# Nanobody substitutions against a Lysobacter response regulator

The target is a Lysobacter response regulator, possibly a single domain of it: MRLLIVEDELPLAEVMAAGLEASGYHVWHTDNVSHAIALADEHRFDCAVLDVELGQQSGCEVADHLVAIKLPFFFATGAGDGAIPARLAAYSVLAKPFTLAKLVSFIERIATPQ

The starting nanobody, numbered sequentially like the target: QVQLQESGGGLVQAGGSLRLSCAASGTDSIFILMGWYRQAPGKEREFVATISLVGRTNYADSVKGRFTISRDNAKNTVYLQMNSLKPEDTAVYYCAVATLEGLLSSSNFYYWGQGTQVTVSS

All structures and binding outcomes here are computed predictions, not measurements.

## 1. Tyr110Leu

After Tyr110Leu, the binder shows about the same predicted affinity as the starting design, which remains the baseline. In CDR3, the tyrosine rests against target Val15, while leucine only grazes Val15 and Pro11. The aromatic ring seems dispensable.

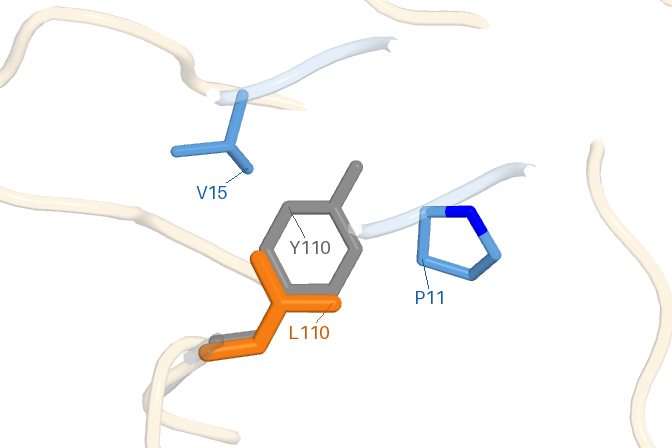
Tyr110Leu near target Pro11 and Val15, with the old side chain gray, the new one orange and target residues blue. Throughout, dashed lines are the polar contacts of just the one model drawn; a bond that most other predictions lack is treated as absent in the text.

## 2. Ser29Glu + Val54Ala + Leu104Ser

This variant is predicted to bind more tightly and becomes the baseline. In CDR1, Glu29 reaches target Thr99, where serine had no steady partner. CDR2 position 54 moves from target Glu21 to Ala22. In CDR3, Ser104 trades target Leu100 for Leu12 and still hydrogen-bonds to the Phe98 backbone.

The pose also shifts, bringing binder Ile32 against target Val15 and Leu100. No single substitution can be credited.

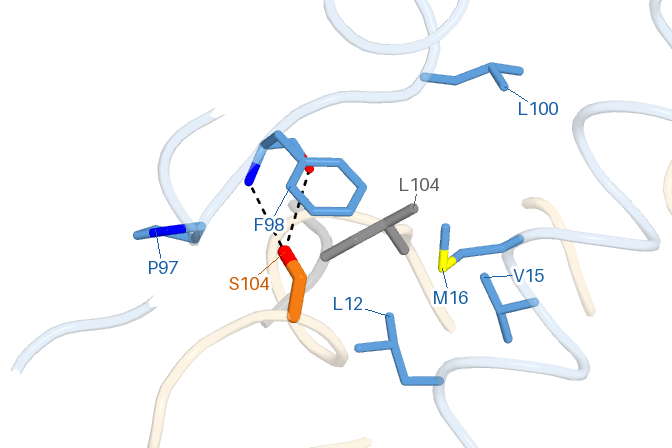
Leu104Ser with target Leu12, Phe98 and Leu100.

## 3. Leu103Ile

With Leu103Ile, the binder's modelled hold tightens, so isoleucine is carried forward. Both side chains at this CDR3 position lie against target Pro11, Leu12 and Val15. The unchanged contacts don't explain the gain, though isoleucine's branching may fit this nonpolar helix surface better.

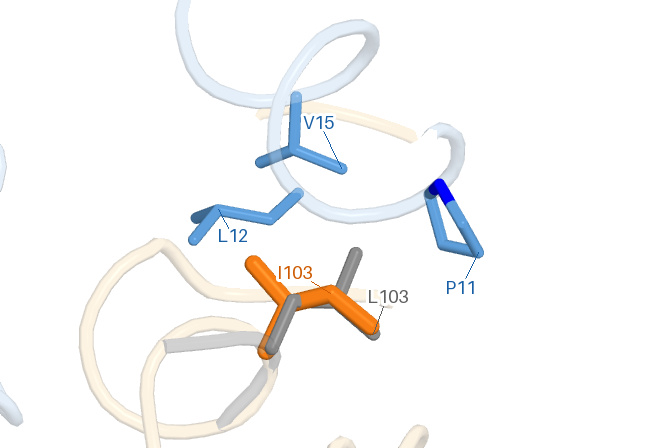
Leu103Ile beside target Pro11, Leu12 and Val15.

## 4. Arg56Leu + Ser104Tyr + Tyr110Ser

When these substitutions are modelled, the complex is greatly destabilized, and the baseline stands. The variant has no reliable placement, so only the old contacts offer clues. Leucine cannot replace binder Arg56's salt bridge to target Glu21, and tyrosine may crowd Ser104's spot by target Leu12 and Phe98. Binder Tyr110 only brushes the target.

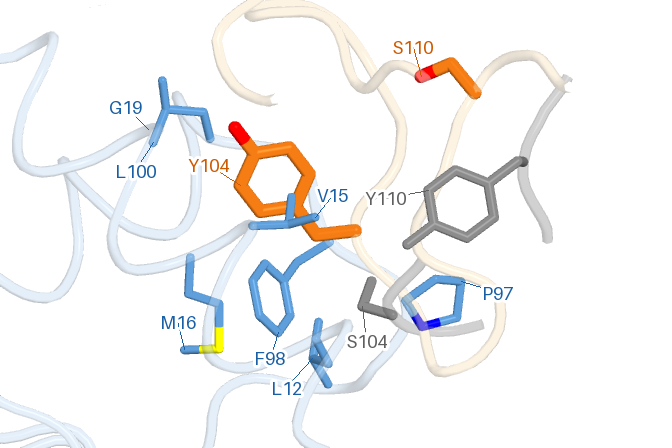
Ser104Tyr and Tyr110Ser with target residues including Leu12, Val15 and Phe98.

## 5. Leu33Thr + Leu100Tyr + Tyr110Val

Predicted affinity drops sharply, and the variant is set aside. Its binding mode is uncertain. In the baseline, binder Leu33 touches target Glu14, while binder Leu100 nestles among target Val15, Met16, Phe98, Thr99, Leu100 and Leu103. Tyrosine could be too large and polar for that pocket, but its effect is not isolated.

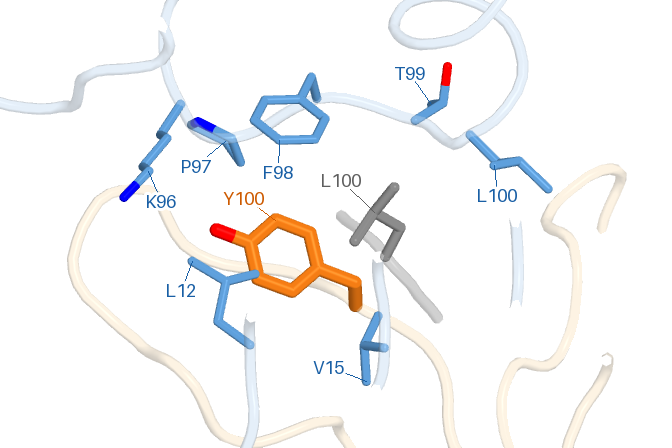
Leu100Tyr with target Val15, Phe98, Thr99 and Leu100.

## 6. Ile32Asp + Leu53Arg + Ser104Thr

If the binder acquires these substitutions, the complex is expected to be far less stable, so none is kept. No trustworthy arrangement emerges. Charges replace binder Ile32, which covers target Val15, Ala18, Gly19 and Leu100, and binder Leu53, which meets target Ala22. Burying charge on such nonpolar surfaces is usually costly, and Thr104 adds bulk too.

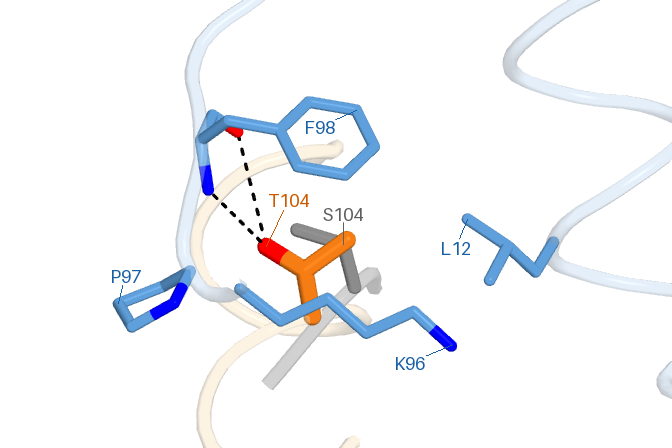
Ser104Thr near target Leu12, Pro97 and Phe98.

## 7. Ser52Thr

After Ser52Thr, predicted affinity is roughly level with the baseline, which stays. This CDR2 serine just brushes target Ala18. Threonine, with its extra methyl, makes fuller contact but brings no clear benefit.

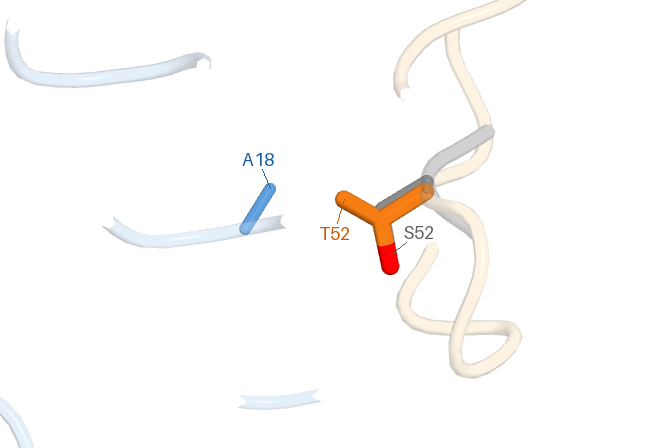
Ser52Thr beside target Ala18.

## 8. Gly102Ala

The Gly102Ala variant is predicted to bind far less tightly, so glycine stays. Glycine has no steady target contact, whereas alanine meets target Val15 and the pose shifts. Hydrogen bonds form to target Glu14 and Glu21, but binder Ile32 loses Val15 and Gly19, and binder Glu29 loses Thr99. CDR3 may need glycine's small size or backbone freedom to seat properly.

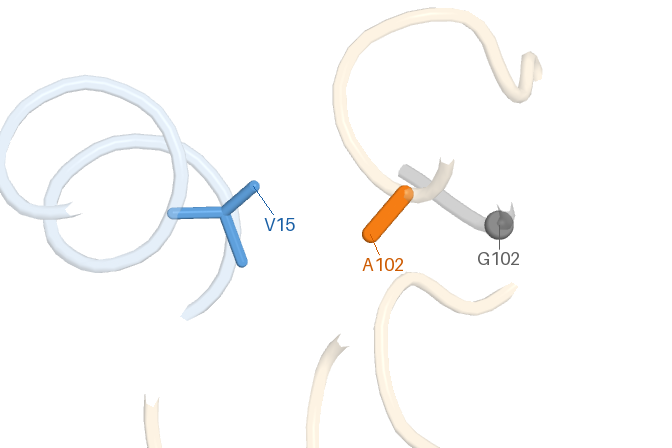
Gly102Ala near target Val15, with the old binder laid onto the new pose.

## 9. Ile30Asp + Ser52Thr + Phe109Asp

With these substitutions, the predicted hold tightens, giving a new baseline. Binder Thr52 again meets target Ala18. Position 30 only skims target Leu100 before and after, and position 109 has no steady contact either way. Since Ser52Thr alone was neutral, the aspartates may contribute, but the contacts don't show how.

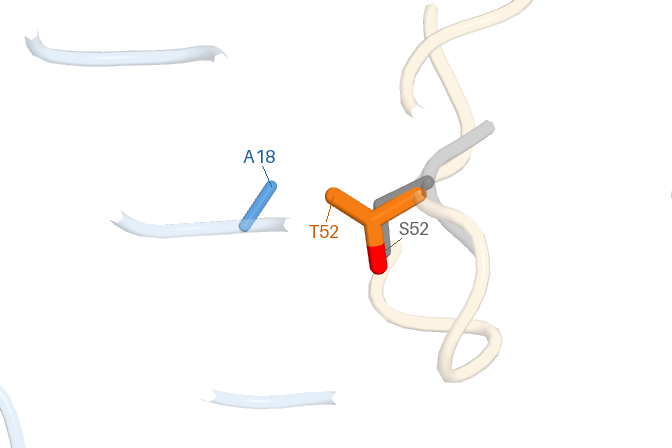
Ser52Thr with target Ala18.

## 10. Asp30Ser + Ile32Thr + Ser104Gln

When this variant is modelled, the complex is strongly destabilized, leaving the baseline in place. Binder Gln104 keeps serine's contacts and adds target Pro97. However, Thr32 retains only target Gly19, Ser30 has no steady partner, and binder Leu100 loses target Thr99 and Leu103. The weakened hydrophobic packing plausibly outweighs the additions.

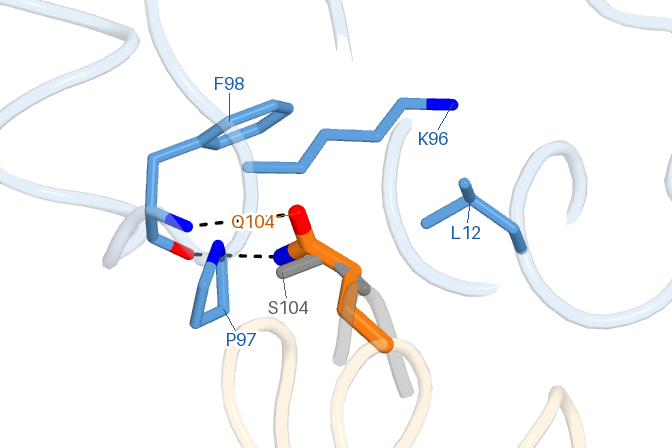
Ser104Gln with target Leu12, Pro97 and Phe98.

## 11. Ile103Leu + Ser104Leu + Asn108Ser

Computed affinity falls steeply, and the baseline is retained. The binder cannot be placed with confidence. This variant undoes the favorable Ile103 substitution, enlarges position 104 and shortens the CDR3 asparagine that hydrogen-bonds to target Glu9. Leu104 was accommodated in the starting pose, so any harm from it probably depends on context.

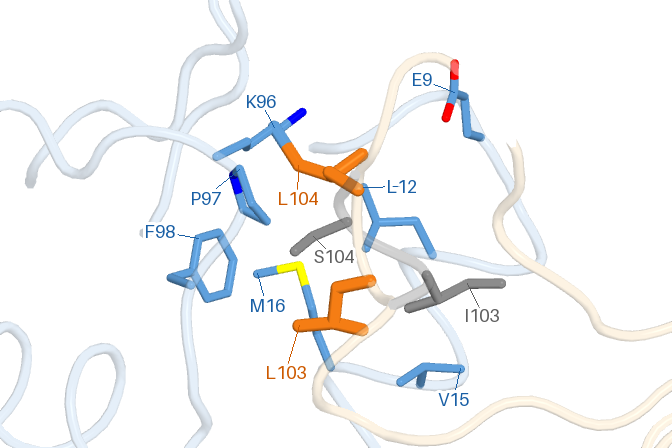
Ser104Leu and Ile103Leu with target residues including Leu12, Val15 and Phe98.

## 12. Ser104Ile

If the binder takes Ser104Ile alone, the complex is expected to be much less stable, so serine stays. The new geometry is unresolved. Serine fits against target Leu12 and Phe98 and hydrogen-bonds to the latter's backbone. Isoleucine is bulkier and lacks a hydroxyl, and either difference could matter in this pose.

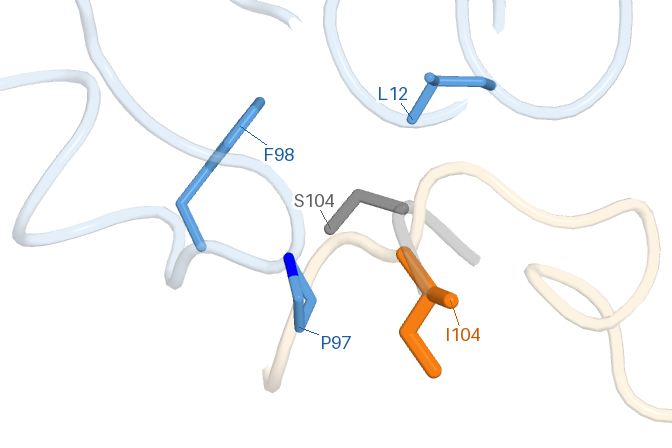
Ser104Ile near target Leu12, Pro97 and Phe98.

## 13. Arg56Val + Ile103Leu + Ser104Thr

After these substitutions, the binder shows a large predicted loss of affinity, and they are dropped. Binder Val56 gives up the salt bridge to target Glu21, and binder Leu103 keeps only target Val15. Thr104 preserves the hydrogen bond and adds target Lys96 and Pro97, but binder Leu100 loses target Val15 and Met16. Keeping that bond is apparently not enough.

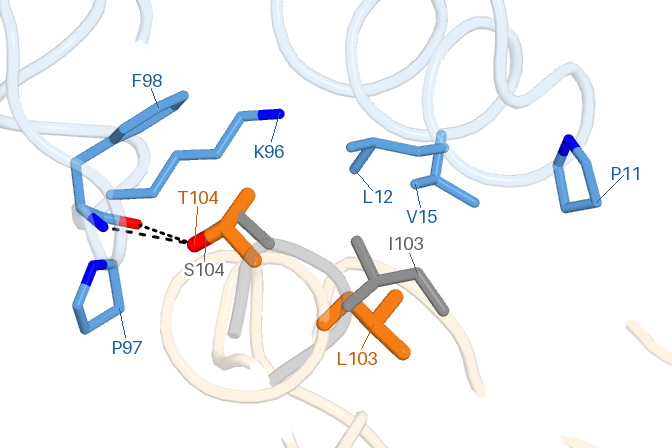
Ser104Thr and Ile103Leu with target Leu12, Val15, Pro97 and Phe98.

## 14. Glu101Trp

The Glu101Trp variant is predicted to bind much more weakly and is not kept. In CDR3, Glu101 runs along target Pro97, Phe98 and Thr99, forming a backbone-to-backbone hydrogen bond with Phe98. Tryptophan retains only Pro97. Binder Ser104 also loses its packing with Phe98, and Asn108 its bond to target Glu9, suggesting that the large ring disturbs the loop.

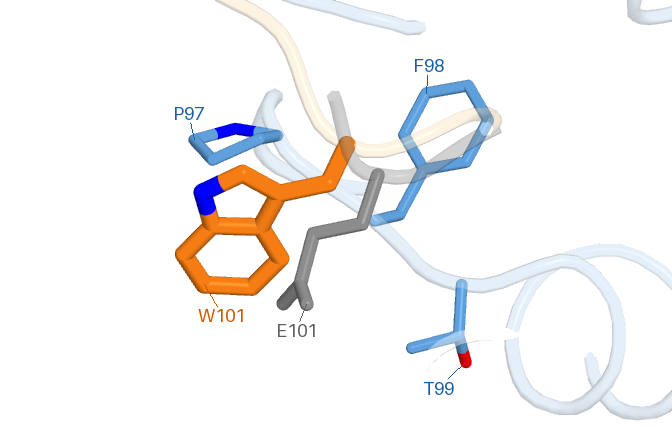
Glu101Trp beside target Pro97, Phe98 and Thr99.

## 15. Ile32Arg

With Ile32Arg, the predicted hold loosens greatly, so isoleucine remains. The variant finds no dependable position on the target. A long, charged side chain probably suits neither the shape nor the chemistry of the target's Val15, Ala18, Gly19 and Leu100 patch.

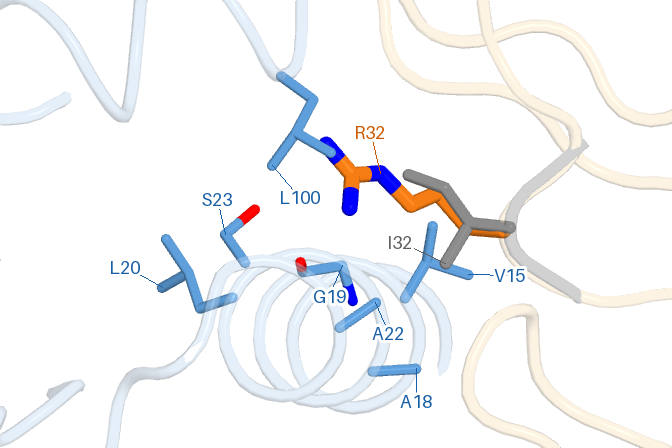
Ile32Arg near target Val15, Ala18, Gly19 and Leu100, with the variant laid onto the baseline pose.

## 16. Glu29Arg + Ile32Lys + Ser104Glu

When these substitutions are modelled, the complex is severely destabilized, and the baseline holds. The docking is again uncertain. Binder Lys32 puts a charge at the same nonpolar patch, which may be enough by itself. The charge reversal near target Thr99 and the new glutamate near target Phe98 cannot be judged separately.

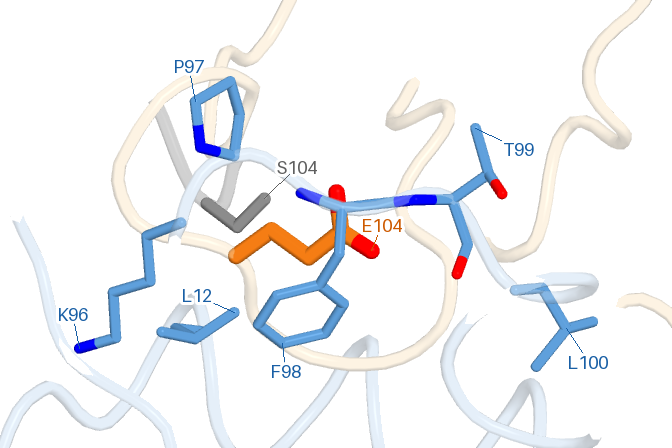
Ser104Glu near target Leu12, Pro97 and Phe98, with the variant laid onto the baseline pose.

## 17. Ile32Thr

With Ile32Thr, predicted affinity decreases, though less drastically than with arginine, and the baseline is unchanged. Threonine keeps target Val15 and Ala18 but loses Gly19 and Leu100. It branches like isoleucine, yet is probably too short and polar to span the patch.

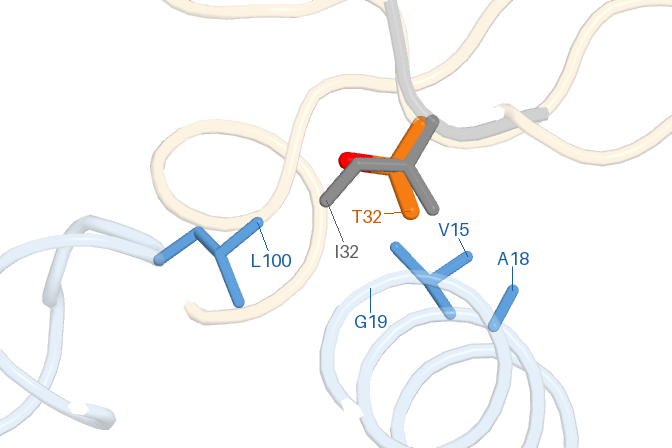
Ile32Thr with target Val15, Ala18, Gly19 and Leu100.

## What the target wants

The best design is variant 9, which carries Ser29Glu + Ile30Asp + Ser52Thr + Val54Ala + Leu103Ile + Leu104Ser + Phe109Asp. It is predicted to bind far better than the starting design, with a confidently modelled interface.

Final sequence: QVQLQESGGGLVQAGGSLRLSCAASGTDEDFILMGWYRQAPGKEREFVATITLAGRTNYADSVKGRFTISRDNAKNTVYLQMNSLKPEDTAVYYCAVATLEGISSSSNDYYWGQGTQVTVSS

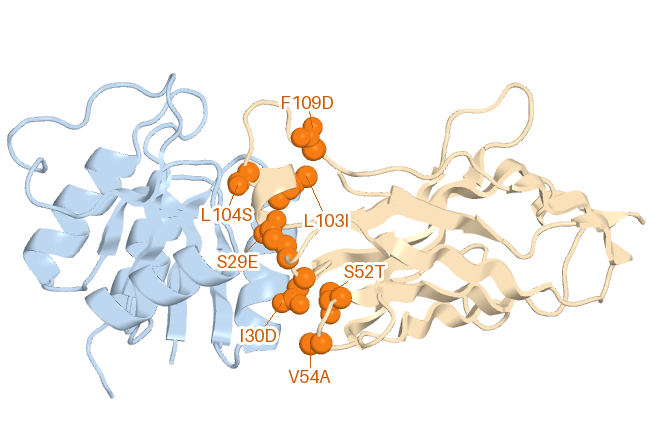
The final complex, with the target pale blue, the binder pale orange and side chains that differ from the start as orange spheres.

The predictions favor aliphatic side chains against the target's helical surface. Binder Ile32 spans target Val15, Ala18, Gly19 and Leu100, while binder Ile103 covers Pro11, Leu12 and Val15. Binder Leu100 fills the pocket around target Met16 and Phe98, although it is never changed alone.

They also favor a CDR3 with Glu101, Gly102 and a small Ser104, in which Glu101 and Ser104 hydrogen-bond to the target's Phe98 backbone. Binder Arg56 and Asn108 pair with target Glu21 and Glu9 and look worth keeping, on evidence from combined substitutions only. Binder positions 30, 52, 109 and 110 appear more tolerant.

The changes to avoid, by these predictions, are charge or polarity at binder position 32, a bulky ring at 101, even a methyl at 102, and larger side chains at 104 in this pose. New contacts are no guarantee of improvement when the central packing is lost.